The binder covers a surface of its target, a thioredoxin family protein from Persicobacter, where exposed β-strand residues lie beside the C-terminal helix. The strand region mixes hydrophobic and polar side chains, and the helix leads into an acidic chain end. The binder is an antibody Fv.

Target sequence: MEANSPNIKSLSETDYRSSIQERQRAVVLFTAPWCGMCKRLKPLFAAKSVEFPAIDFFTVDIGQFPDLRKEANVTSLPFFATYKEGVLQAHQATNKPDVFINLLKSLLDD

Starting design: VH: EVQLEESGPELVRPGTSVKISCKASGYTSTIKRLGWVKQRPGHGFEWIGDIRLRTGVVTNNEKFRGKAILTADTSSSTAYMQLSSLTSEDSAVYFCARYNGKTFLYDYWGQGTSVTVSS VL: DIVLTQAAFSNPVTLGASASISCRSSKSLVSYKDKNFLYWYLQKPGQSPQLLIYQASNRFSGAPDRFSGSGSGTDFTLRISRVEAEDVGVYYCAQGLQTPYTFGGGTKLEIK

Here is the predicted structure of the unmutated complex.
Amino acid sequence: MEANSPNIKSLSETDYRSSIQERQRAVVLFTAPWCGMCKRLKPLFAAKSVEFPAIDFFTVDIGQFPDLRKEANVTSLPFFATYKEGVLQAHQATNKPDVFINLLKSLLDD
Amino acid sequence: EVQLEESGPELVRPGTSVKISCKASGYTSTIKRLGWVKQRPGHGFEWIGDIRLRTGVVTNNEKFRGKAILTADTSSSTAYMQLSSLTSEDSAVYFCARYNGKTFLYDYWGQGTSVTVSS
Amino acid sequence: DIVLTQAAFSNPVTLGASASISCRSSKSLVSYKDKNFLYWYLQKPGQSPQLLIYQASNRFSGAPDRFSGSGSGTDFTLRISRVEAEDVGVYYCAQGLQTPYTFGGGTKLEIK
Repeated sequence: MEANSPNIKSLSETDYRSSIQERQRAVVLFTAPWCGMCKRLKPLFAAKSVEFPAIDFFTVDIGQFPDLRKEANVTSLPFFATYKEGVLQAHQATNKPDVFINLLKSLLDD
Repeated sequence: EVQLEESGPELVRPGTSVKISCKASGYTSTIKRLGWVKQRPGHGFEWIGDIRLRTGVVTNNEKFRGKAILTADTSSSTAYMQLSSLTSEDSAVYFCARYNGKTFLYDYWGQGTSVTVSS
Repeated sequence: DIVLTQAAFSNPVTLGASASISCRSSKSLVSYKDKNFLYWYLQKPGQSPQLLIYQASNRFSGAPDRFSGSGSGTDFTLRISRVEAEDVGVYYCAQGLQTPYTFGGGTKLEIK
């Protein structure tokens, strides 16, 4: 729960699919407690959640919910998946801020 | 109105690479995302991946990671796919197609590029 | 990966009769606002695919009105009323719900 942002929701196996299906645009950051770069990216993720109010921001801890990796074919961490109307769009592992920002921009392109 | 023109047929040797192109014309402001699909007799259609032209973001089918590299030239509305380390399994027709962001899959397709890998 | 299953051949039909083509998905294709992310394409001999039906039941621009789509979840049907000679080809369903996007094996429409 310690994301420091009211705009970010942590997902579990029970609410992953329903949370994504109820949103027009969503981004999911897959993390784990052992992922140091995930910890470094969390402040940026939180800042972007405020900067991009048209996108709903979620996290998944694969240490707690390892089977959720199958939802977006998570390969390594940090990993991002984007959804539009519940449809999986782009998804990839990256620790680079500019790549993450481009995923958000692509999600807003219609 | 949207037209996708793919490059011509390729006859290539095993172990080489080939780069094919897909140029969009007509209403090109609506062309934001182009995908690539492989068709072989008896294997149907296989999605390779797509590219978002404005940002360069690529999403690959994991089965084609390392085989197909997708790039684009936004100024010319042209997408490219490079196939590497060619084998007979790469002989196919390769289609490019426009992703329609309102209907959520491909609507207009190019004419296809035949690639033949021959020893 | 979501597997889409189609029979390789339709039952042969005479010109002017109706035909139905089925597609089954290994996973429900329903998402946002109960939309079904299932698509129908026709590939005529020697041609590239053309989109006929998007999101299970919506006719794409330019598709003849004798084509209609139905179904929800995992079972989908394309219906062709008054089959014409130009309808000959292979009909593919496809899913656009999640990557990798996948296609059925195709159903060849036969006219007797």

All structures and binding effects described here come from computation rather than measurement. Binder residues carry the prefix H: (heavy chain) or L: (light chain), target residues have none, and numbering is sequential along each chain. Each variant is made from and compared with the baseline, the best design so far.

## Variant 1: L:Tyr101

For L:Tyr101→Asn, the model expects binding to fall sharply. This CDR-L3 tyrosine only grazes Leu88, so direct contact does not explain the loss. The variant cannot be placed reliably on the target, perhaps because the ring supports the neighbouring binding loops. The starting design remains the baseline.

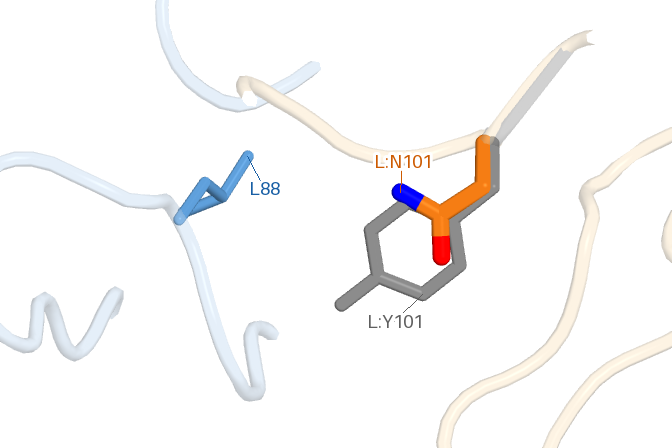
L:Tyr101→Asn near Leu88, overlaid on the baseline pose, with the old side chain gray, the new one orange and target residues blue. In every panel, a dashed line is a polar contact in that particular model; the text goes by what most predictions agree on, which may be fewer bonds.

## Variant 2: H:Thr59

Our model estimates that H:Thr59→Asn greatly diminishes binding. The threonine in CDR-H2 rests against His91, while the asparagine variant has no dependable pose. A longer, more polar amide may fit poorly against the histidine ring, and the mutation is dropped.

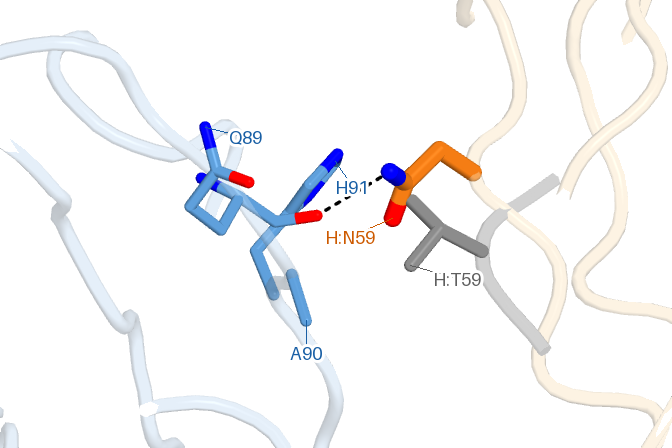
H:Thr59→Asn beside Gln89, Ala90 and His91.

## Variant 3: H:Arg33

Under H:Arg33→His, the predicted affinity moves steeply downward. The arginine reaches from CDR-H1 to hydrogen-bond with Gln89. Histidine is shorter and probably cannot span that distance, although the variant's placement is too uncertain to confirm this. Arginine stays.

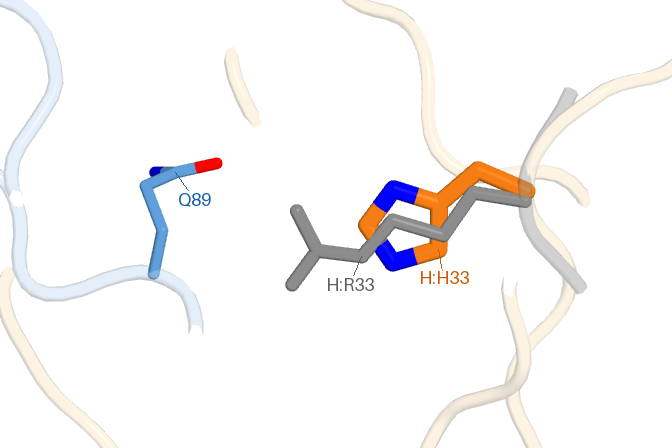
H:Arg33→His near Gln89, overlaid on the baseline pose.

## Variant 4: H:Phe104

The H:Phe104→Glu variant is predicted to bind far worse. The CDR-H3 phenylalanine lies against Lys84, Glu85 and Val87, and no convincing complex emerges without it. Glutamate likely gives up nonpolar packing while bringing a negative charge toward Glu85. The baseline is unchanged.

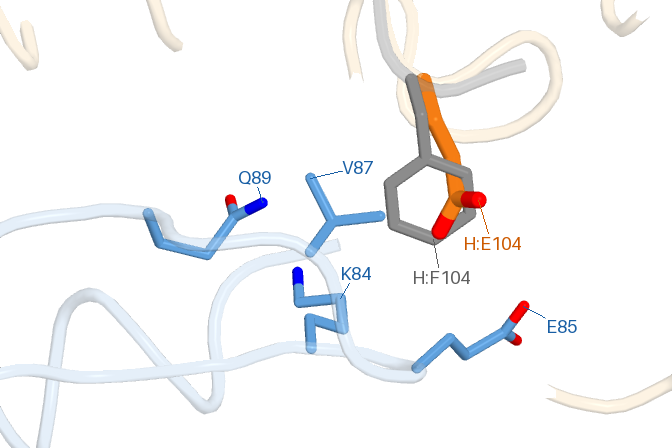
H:Phe104→Glu with Lys84, Glu85, Val87 and Gln89, overlaid on the baseline pose.

## Variant 5: H:Arg33 and H:Arg52

For H:Arg33→Thr with H:Arg52→Gln, the model expects binding to fall heavily. In the baseline, H:Arg33 bonds to Gln89, and H:Arg52 in CDR-H2 lies along Ala90 and Ser106. The variant's pose is unresolved. Lost reach at H:33 would agree with the histidine result, but the two effects cannot be separated. Neither mutation is kept.

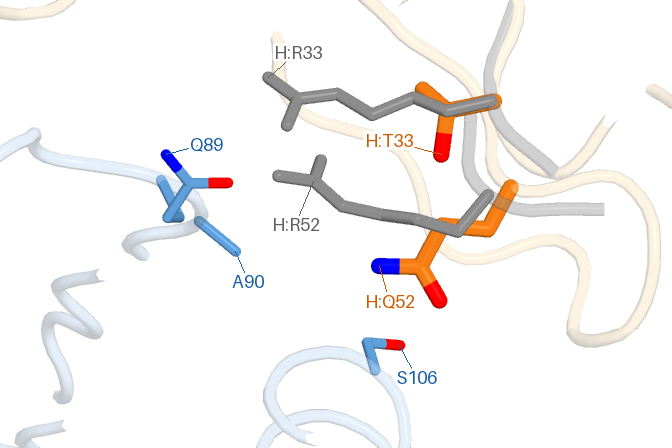
H:Arg33→Thr and H:Arg52→Gln with Gln89, Ala90 and Ser106, overlaid on the baseline pose.

## Variant 6: H:Thr59 and H:Tyr99

Our model estimates that H:Thr59→Ser with H:Tyr99→Phe diminishes binding. Serine removes a methyl group from the residue touching His91, and phenylalanine removes the hydroxyl through which the CDR-H3 tyrosine bonds to Gln89. Either deletion could matter, and the new contacts are uncertain. Both mutations are discarded.

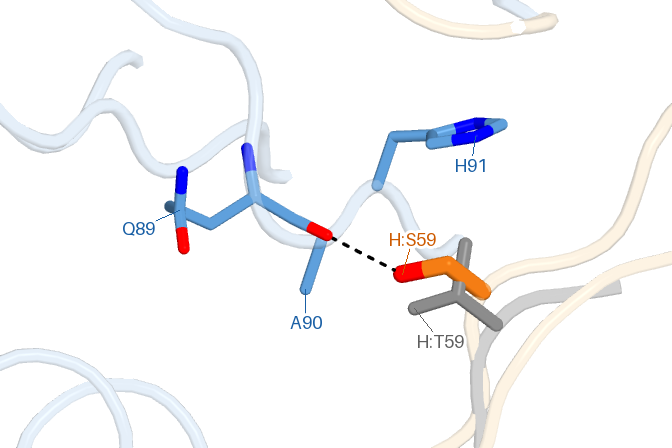
H:Thr59→Ser beside Gln89, Ala90 and His91.

## Variant 7: H:Thr55 and L:Pro100

Under H:Thr55→Ser and L:Pro100→Ala, the computed affinity moves downward. The CDR-H2 threonine contacts Asn102 and hydrogen-bonds to Ser106, while the CDR-L3 proline just brushes Asn73. With no reliable pose, reduced packing and a more flexible loop are both possible causes. The baseline stands.

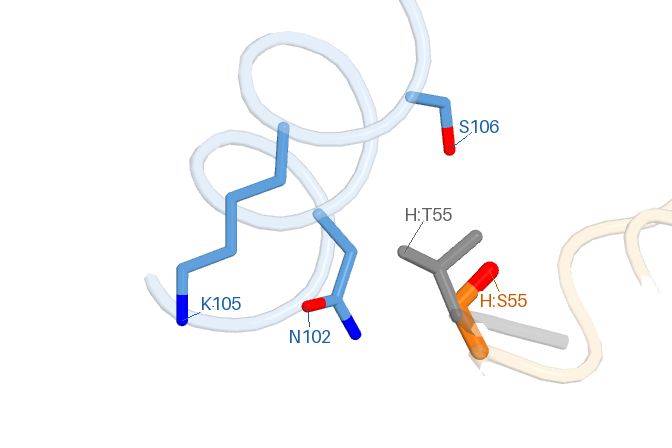
H:Thr55→Ser with Asn102, Lys105 and Ser106, overlaid on the baseline pose.

## Variant 8: H:Tyr99

The H:Tyr99→Leu variant is expected to bind much worse. Leucine cannot supply the hydrogen bond to Gln89, and the binder finds no clear placement. The milder loss in the phenylalanine variant suggests that the ring also contributes, though that variant carries a second mutation. Tyrosine is retained.

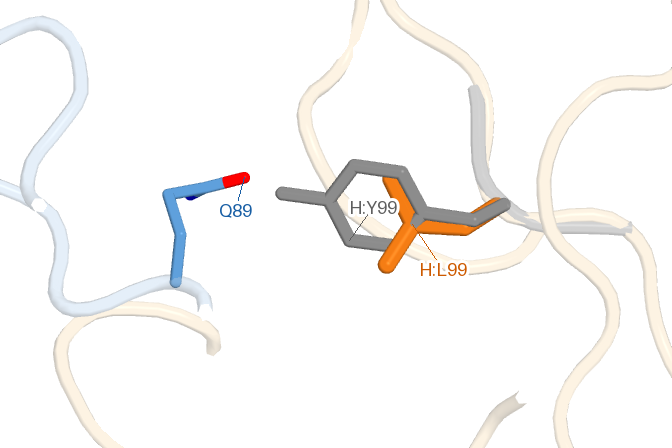
H:Tyr99→Leu near Gln89, overlaid on the baseline pose.

## Variant 9: L:Tyr32

For L:Tyr32→Leu, the model expects binding to rise substantially. The CDR-L1 tyrosine lies against Glu22, Arg23 and Glu85, whereas leucine meets Arg17 and Gln21. Elsewhere, H:Lys32 gains packing with Asp109, and the H:Gly101 backbone bonds to Lys84. L:Ser31 loses its bond to Glu85, and L:Leu97 loses contacts with Val87 and Leu88. These scattered changes suggest that a smaller side chain lets the whole Fv settle differently. This variant becomes the baseline.

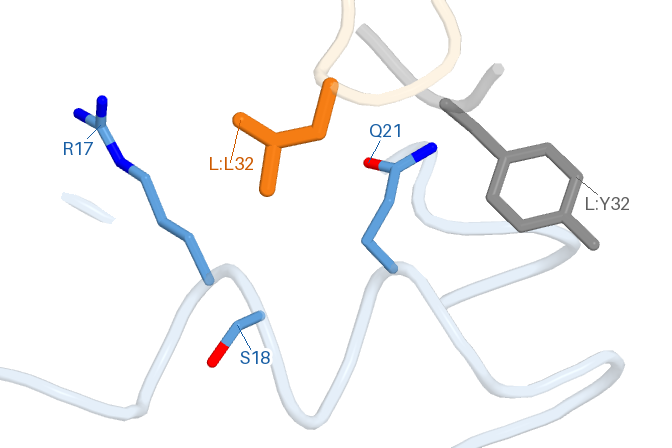
L:Tyr32→Leu with Arg17, Ser18 and Gln21, the previous binder overlaid on the new pose.

## Variant 10: L:Thr99

Our model estimates that L:Thr99→Phe boosts binding. The CDR-L3 threonine hydrogen-bonds to His91. Phenylalanine instead spreads across Leu88, Gln89, Ala90 and His91, and its backbone bonds to Asn73. H:Arg52 and H:Lys32 gain bonds to the backbones of Gln89 and Asp109, respectively, while H:Arg52 no longer packs against Ala90, nor H:Thr59 against His91. Covering the strand with a ring appears to outweigh these losses, and the mutation is carried forward.

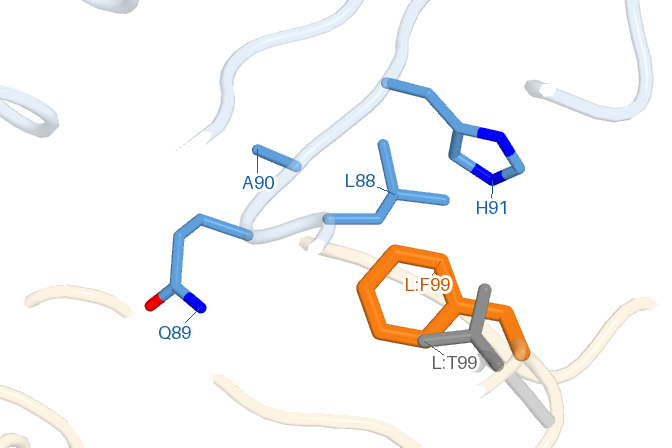
L:Thr99→Phe with Leu88, Gln89, Ala90 and His91.

## Variant 11: H:Arg54

Under H:Arg54→Lys, the predicted affinity drops sharply. The CDR-H2 arginine packs against Asp109, forms a salt bridge with it and bonds to the Lys105 backbone. Lysine hardly reaches Asp109, and H:Thr55 also loses its packing with Lys105. Since charge is conserved, the reach and multiple donors of the guanidinium group probably make the difference. Arginine remains.

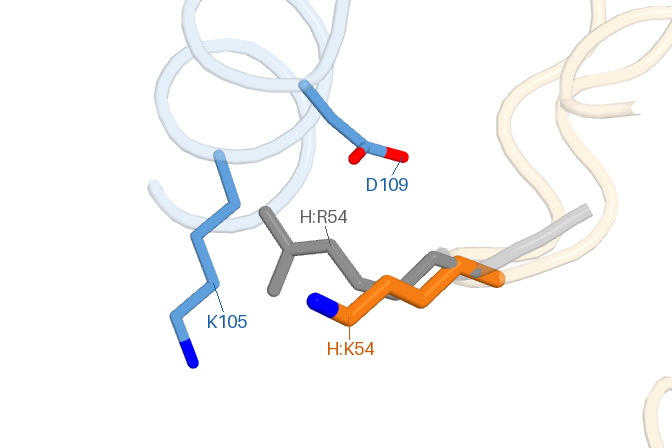
H:Arg54→Lys beside Lys105 and Asp109.

## Variant 12: L:Phe99

The L:Phe99→Tyr variant is modelled as binding far worse. It adds only a hydroxyl to the ring covering Leu88 through His91, yet yields no trustworthy pose. The site may lack room or a bonding partner for that polar group. Phenylalanine stays.

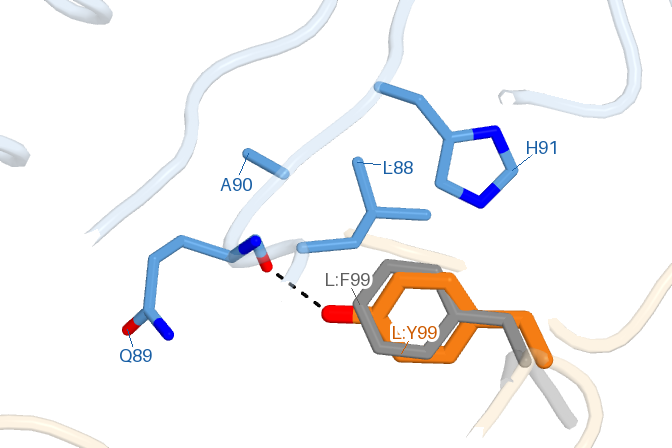
L:Phe99→Tyr with Leu88, Gln89, Ala90 and His91.

## Variant 13: L:Phe37

For L:Phe37→Leu, the model expects binding to rise. Both side chains at this CDR-L1 position rest on Val87. New hydrogen bonds join H:Arg33 to the Gln89 backbone, the H:Val58 backbone to Gln92, and the L:Ser31 backbone to Arg17, while L:Leu32 and L:Lys33 lose contacts with Gln21. The smaller hydrophobe may preserve local packing while allowing a closer fit elsewhere. The mutation joins the baseline.

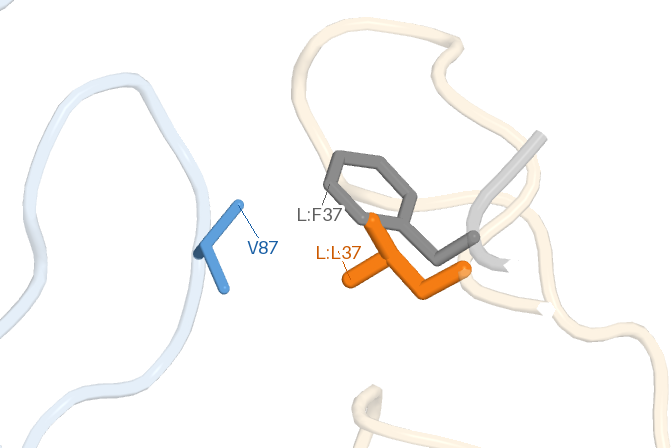
L:Phe37→Leu beside Val87.

## Variant 14: H:Arg33 and L:Phe99

Our model estimates that H:Arg33→Leu with L:Phe99→Asn severely diminishes binding. Leucine cannot reproduce the arginine's bonds to the side chain and backbone of Gln89, and asparagine lacks the ring that covers Leu88 through His91. No credible pose results, and either mutation could be responsible. Neither is adopted.

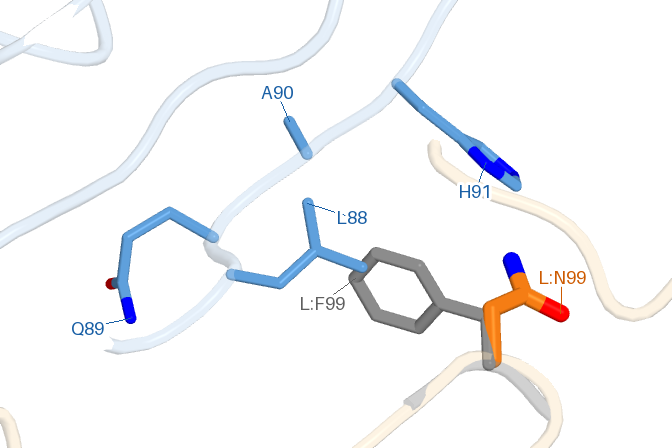
L:Phe99→Asn with Leu88 through His91, overlaid on the baseline pose.

## Variant 15: H:Arg52

Under H:Arg52→Asn, the computed affinity scarcely moves. Arginine bonds to the Gln89 backbone, lies against Ser106 and forms a salt bridge with Asp110, whereas asparagine hydrogen-bonds to Asp109. Bonds from H:Lys32 to Asp109, L:Ser31 to Arg17 and L:Leu32 to Gly86 also disappear. The contacts do not explain why so much change costs so little. The baseline keeps arginine.

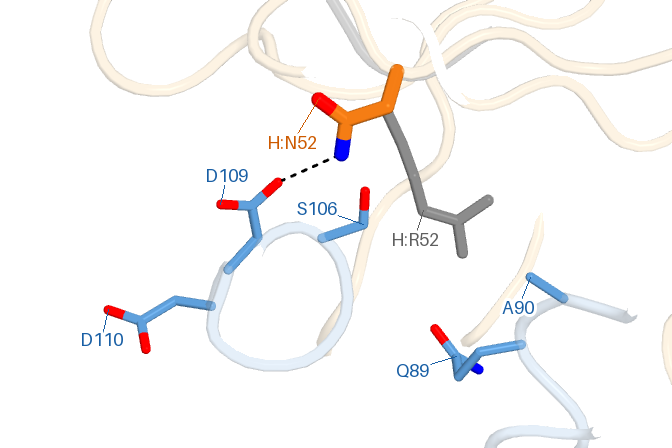
H:Arg52→Asn with Gln89, Ala90, Ser106, Asp109 and Asp110.

## Variant 16: H:Thr55 and L:Leu32

The variant combining H:Thr55→His and L:Leu32→Gly is predicted to bind better. Histidine maintains packing with Lys105 and Ser106 but hydrogen-bonds to Asp109 instead of Ser106. Glycine only skims Gln21, giving up the contacts that leucine now makes with Arg17, Ile20, Tyr83 and Gly86. L:Ser31 exchanges its bond with Arg17 for one with the Gly86 backbone, and packing is lost between H:Lys32 and Asp109 and between L:Lys33 and Glu85. Histidine may suit the acidic helix end, or glycine may relax CDR-L1, but neither is tested alone. Both are kept.

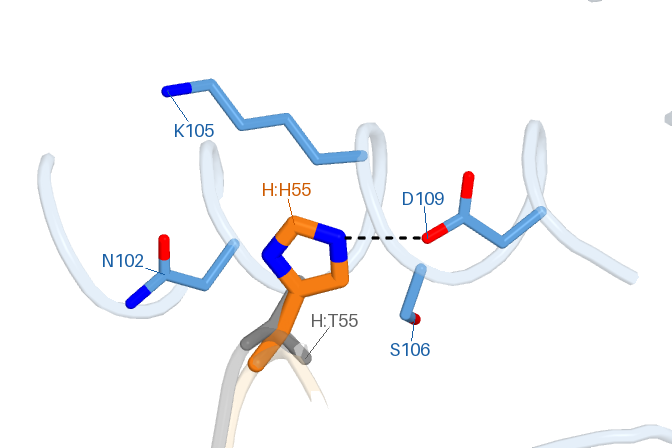
H:Thr55→His with Asn102, Lys105, Ser106 and Asp109.

## Resulting design and target preferences

The best design carries H:Thr55→His, L:Tyr32→Gly, L:Phe37→Leu and L:Thr99→Phe. Its interface is modelled with confidence, and it is predicted to bind far better than the starting design.

Final design: VH: EVQLEESGPELVRPGTSVKISCKASGYTSTIKRLGWVKQRPGHGFEWIGDIRLRHGVVTNNEKFRGKAILTADTSSSTAYMQLSSLTSEDSAVYFCARYNGKTFLYDYWGQGTSVTVSS VL: DIVLTQAAFSNPVTLGASASISCRSSKSLVSGKDKNLLYWYLQKPGQSPQLLIYQASNRFSGAPDRFSGSGSGTDFTLRISRVEAEDVGVYYCAQGLQFPYTFGGGTKLEIK

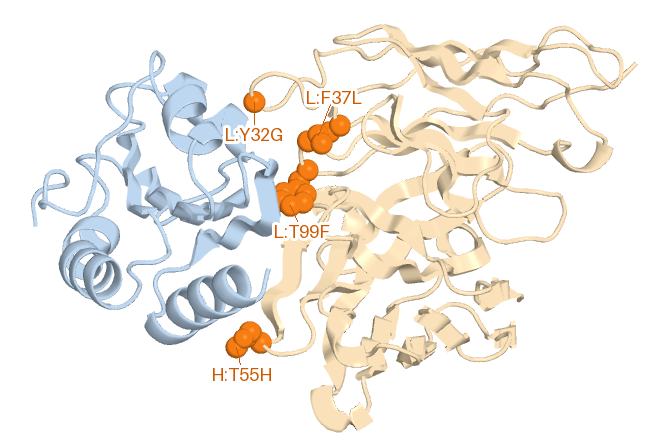
The final complex, with the target pale blue, the binder pale orange and side chains that differ from the start as orange spheres.

Along the target strand, the predictions favor nonpolar cover combined with hydrogen bonds to Gln89. Phenylalanine suits H:104 over Lys84, Glu85 and Val87, and L:99 over Leu88 through His91, while H:Arg33 and H:Tyr99 engage Gln89. At the helix, they favor arginine at H:54 to pair with Asp109, whereas H:52 accepts arginine or asparagine. In CDR-L1 they favor less bulk: leucine at L:37, and leucine or glycine at L:32, the glycine supported only together with H:His55.

The predictions disfavor shorter residues at H:33, an aliphatic replacement for H:Tyr99, an acid at H:104, and asparagine at H:59 or L:101. They also warn against two seemingly conservative exchanges, lysine at H:54 and tyrosine at L:99, where matching charge or ring shape appears insufficient.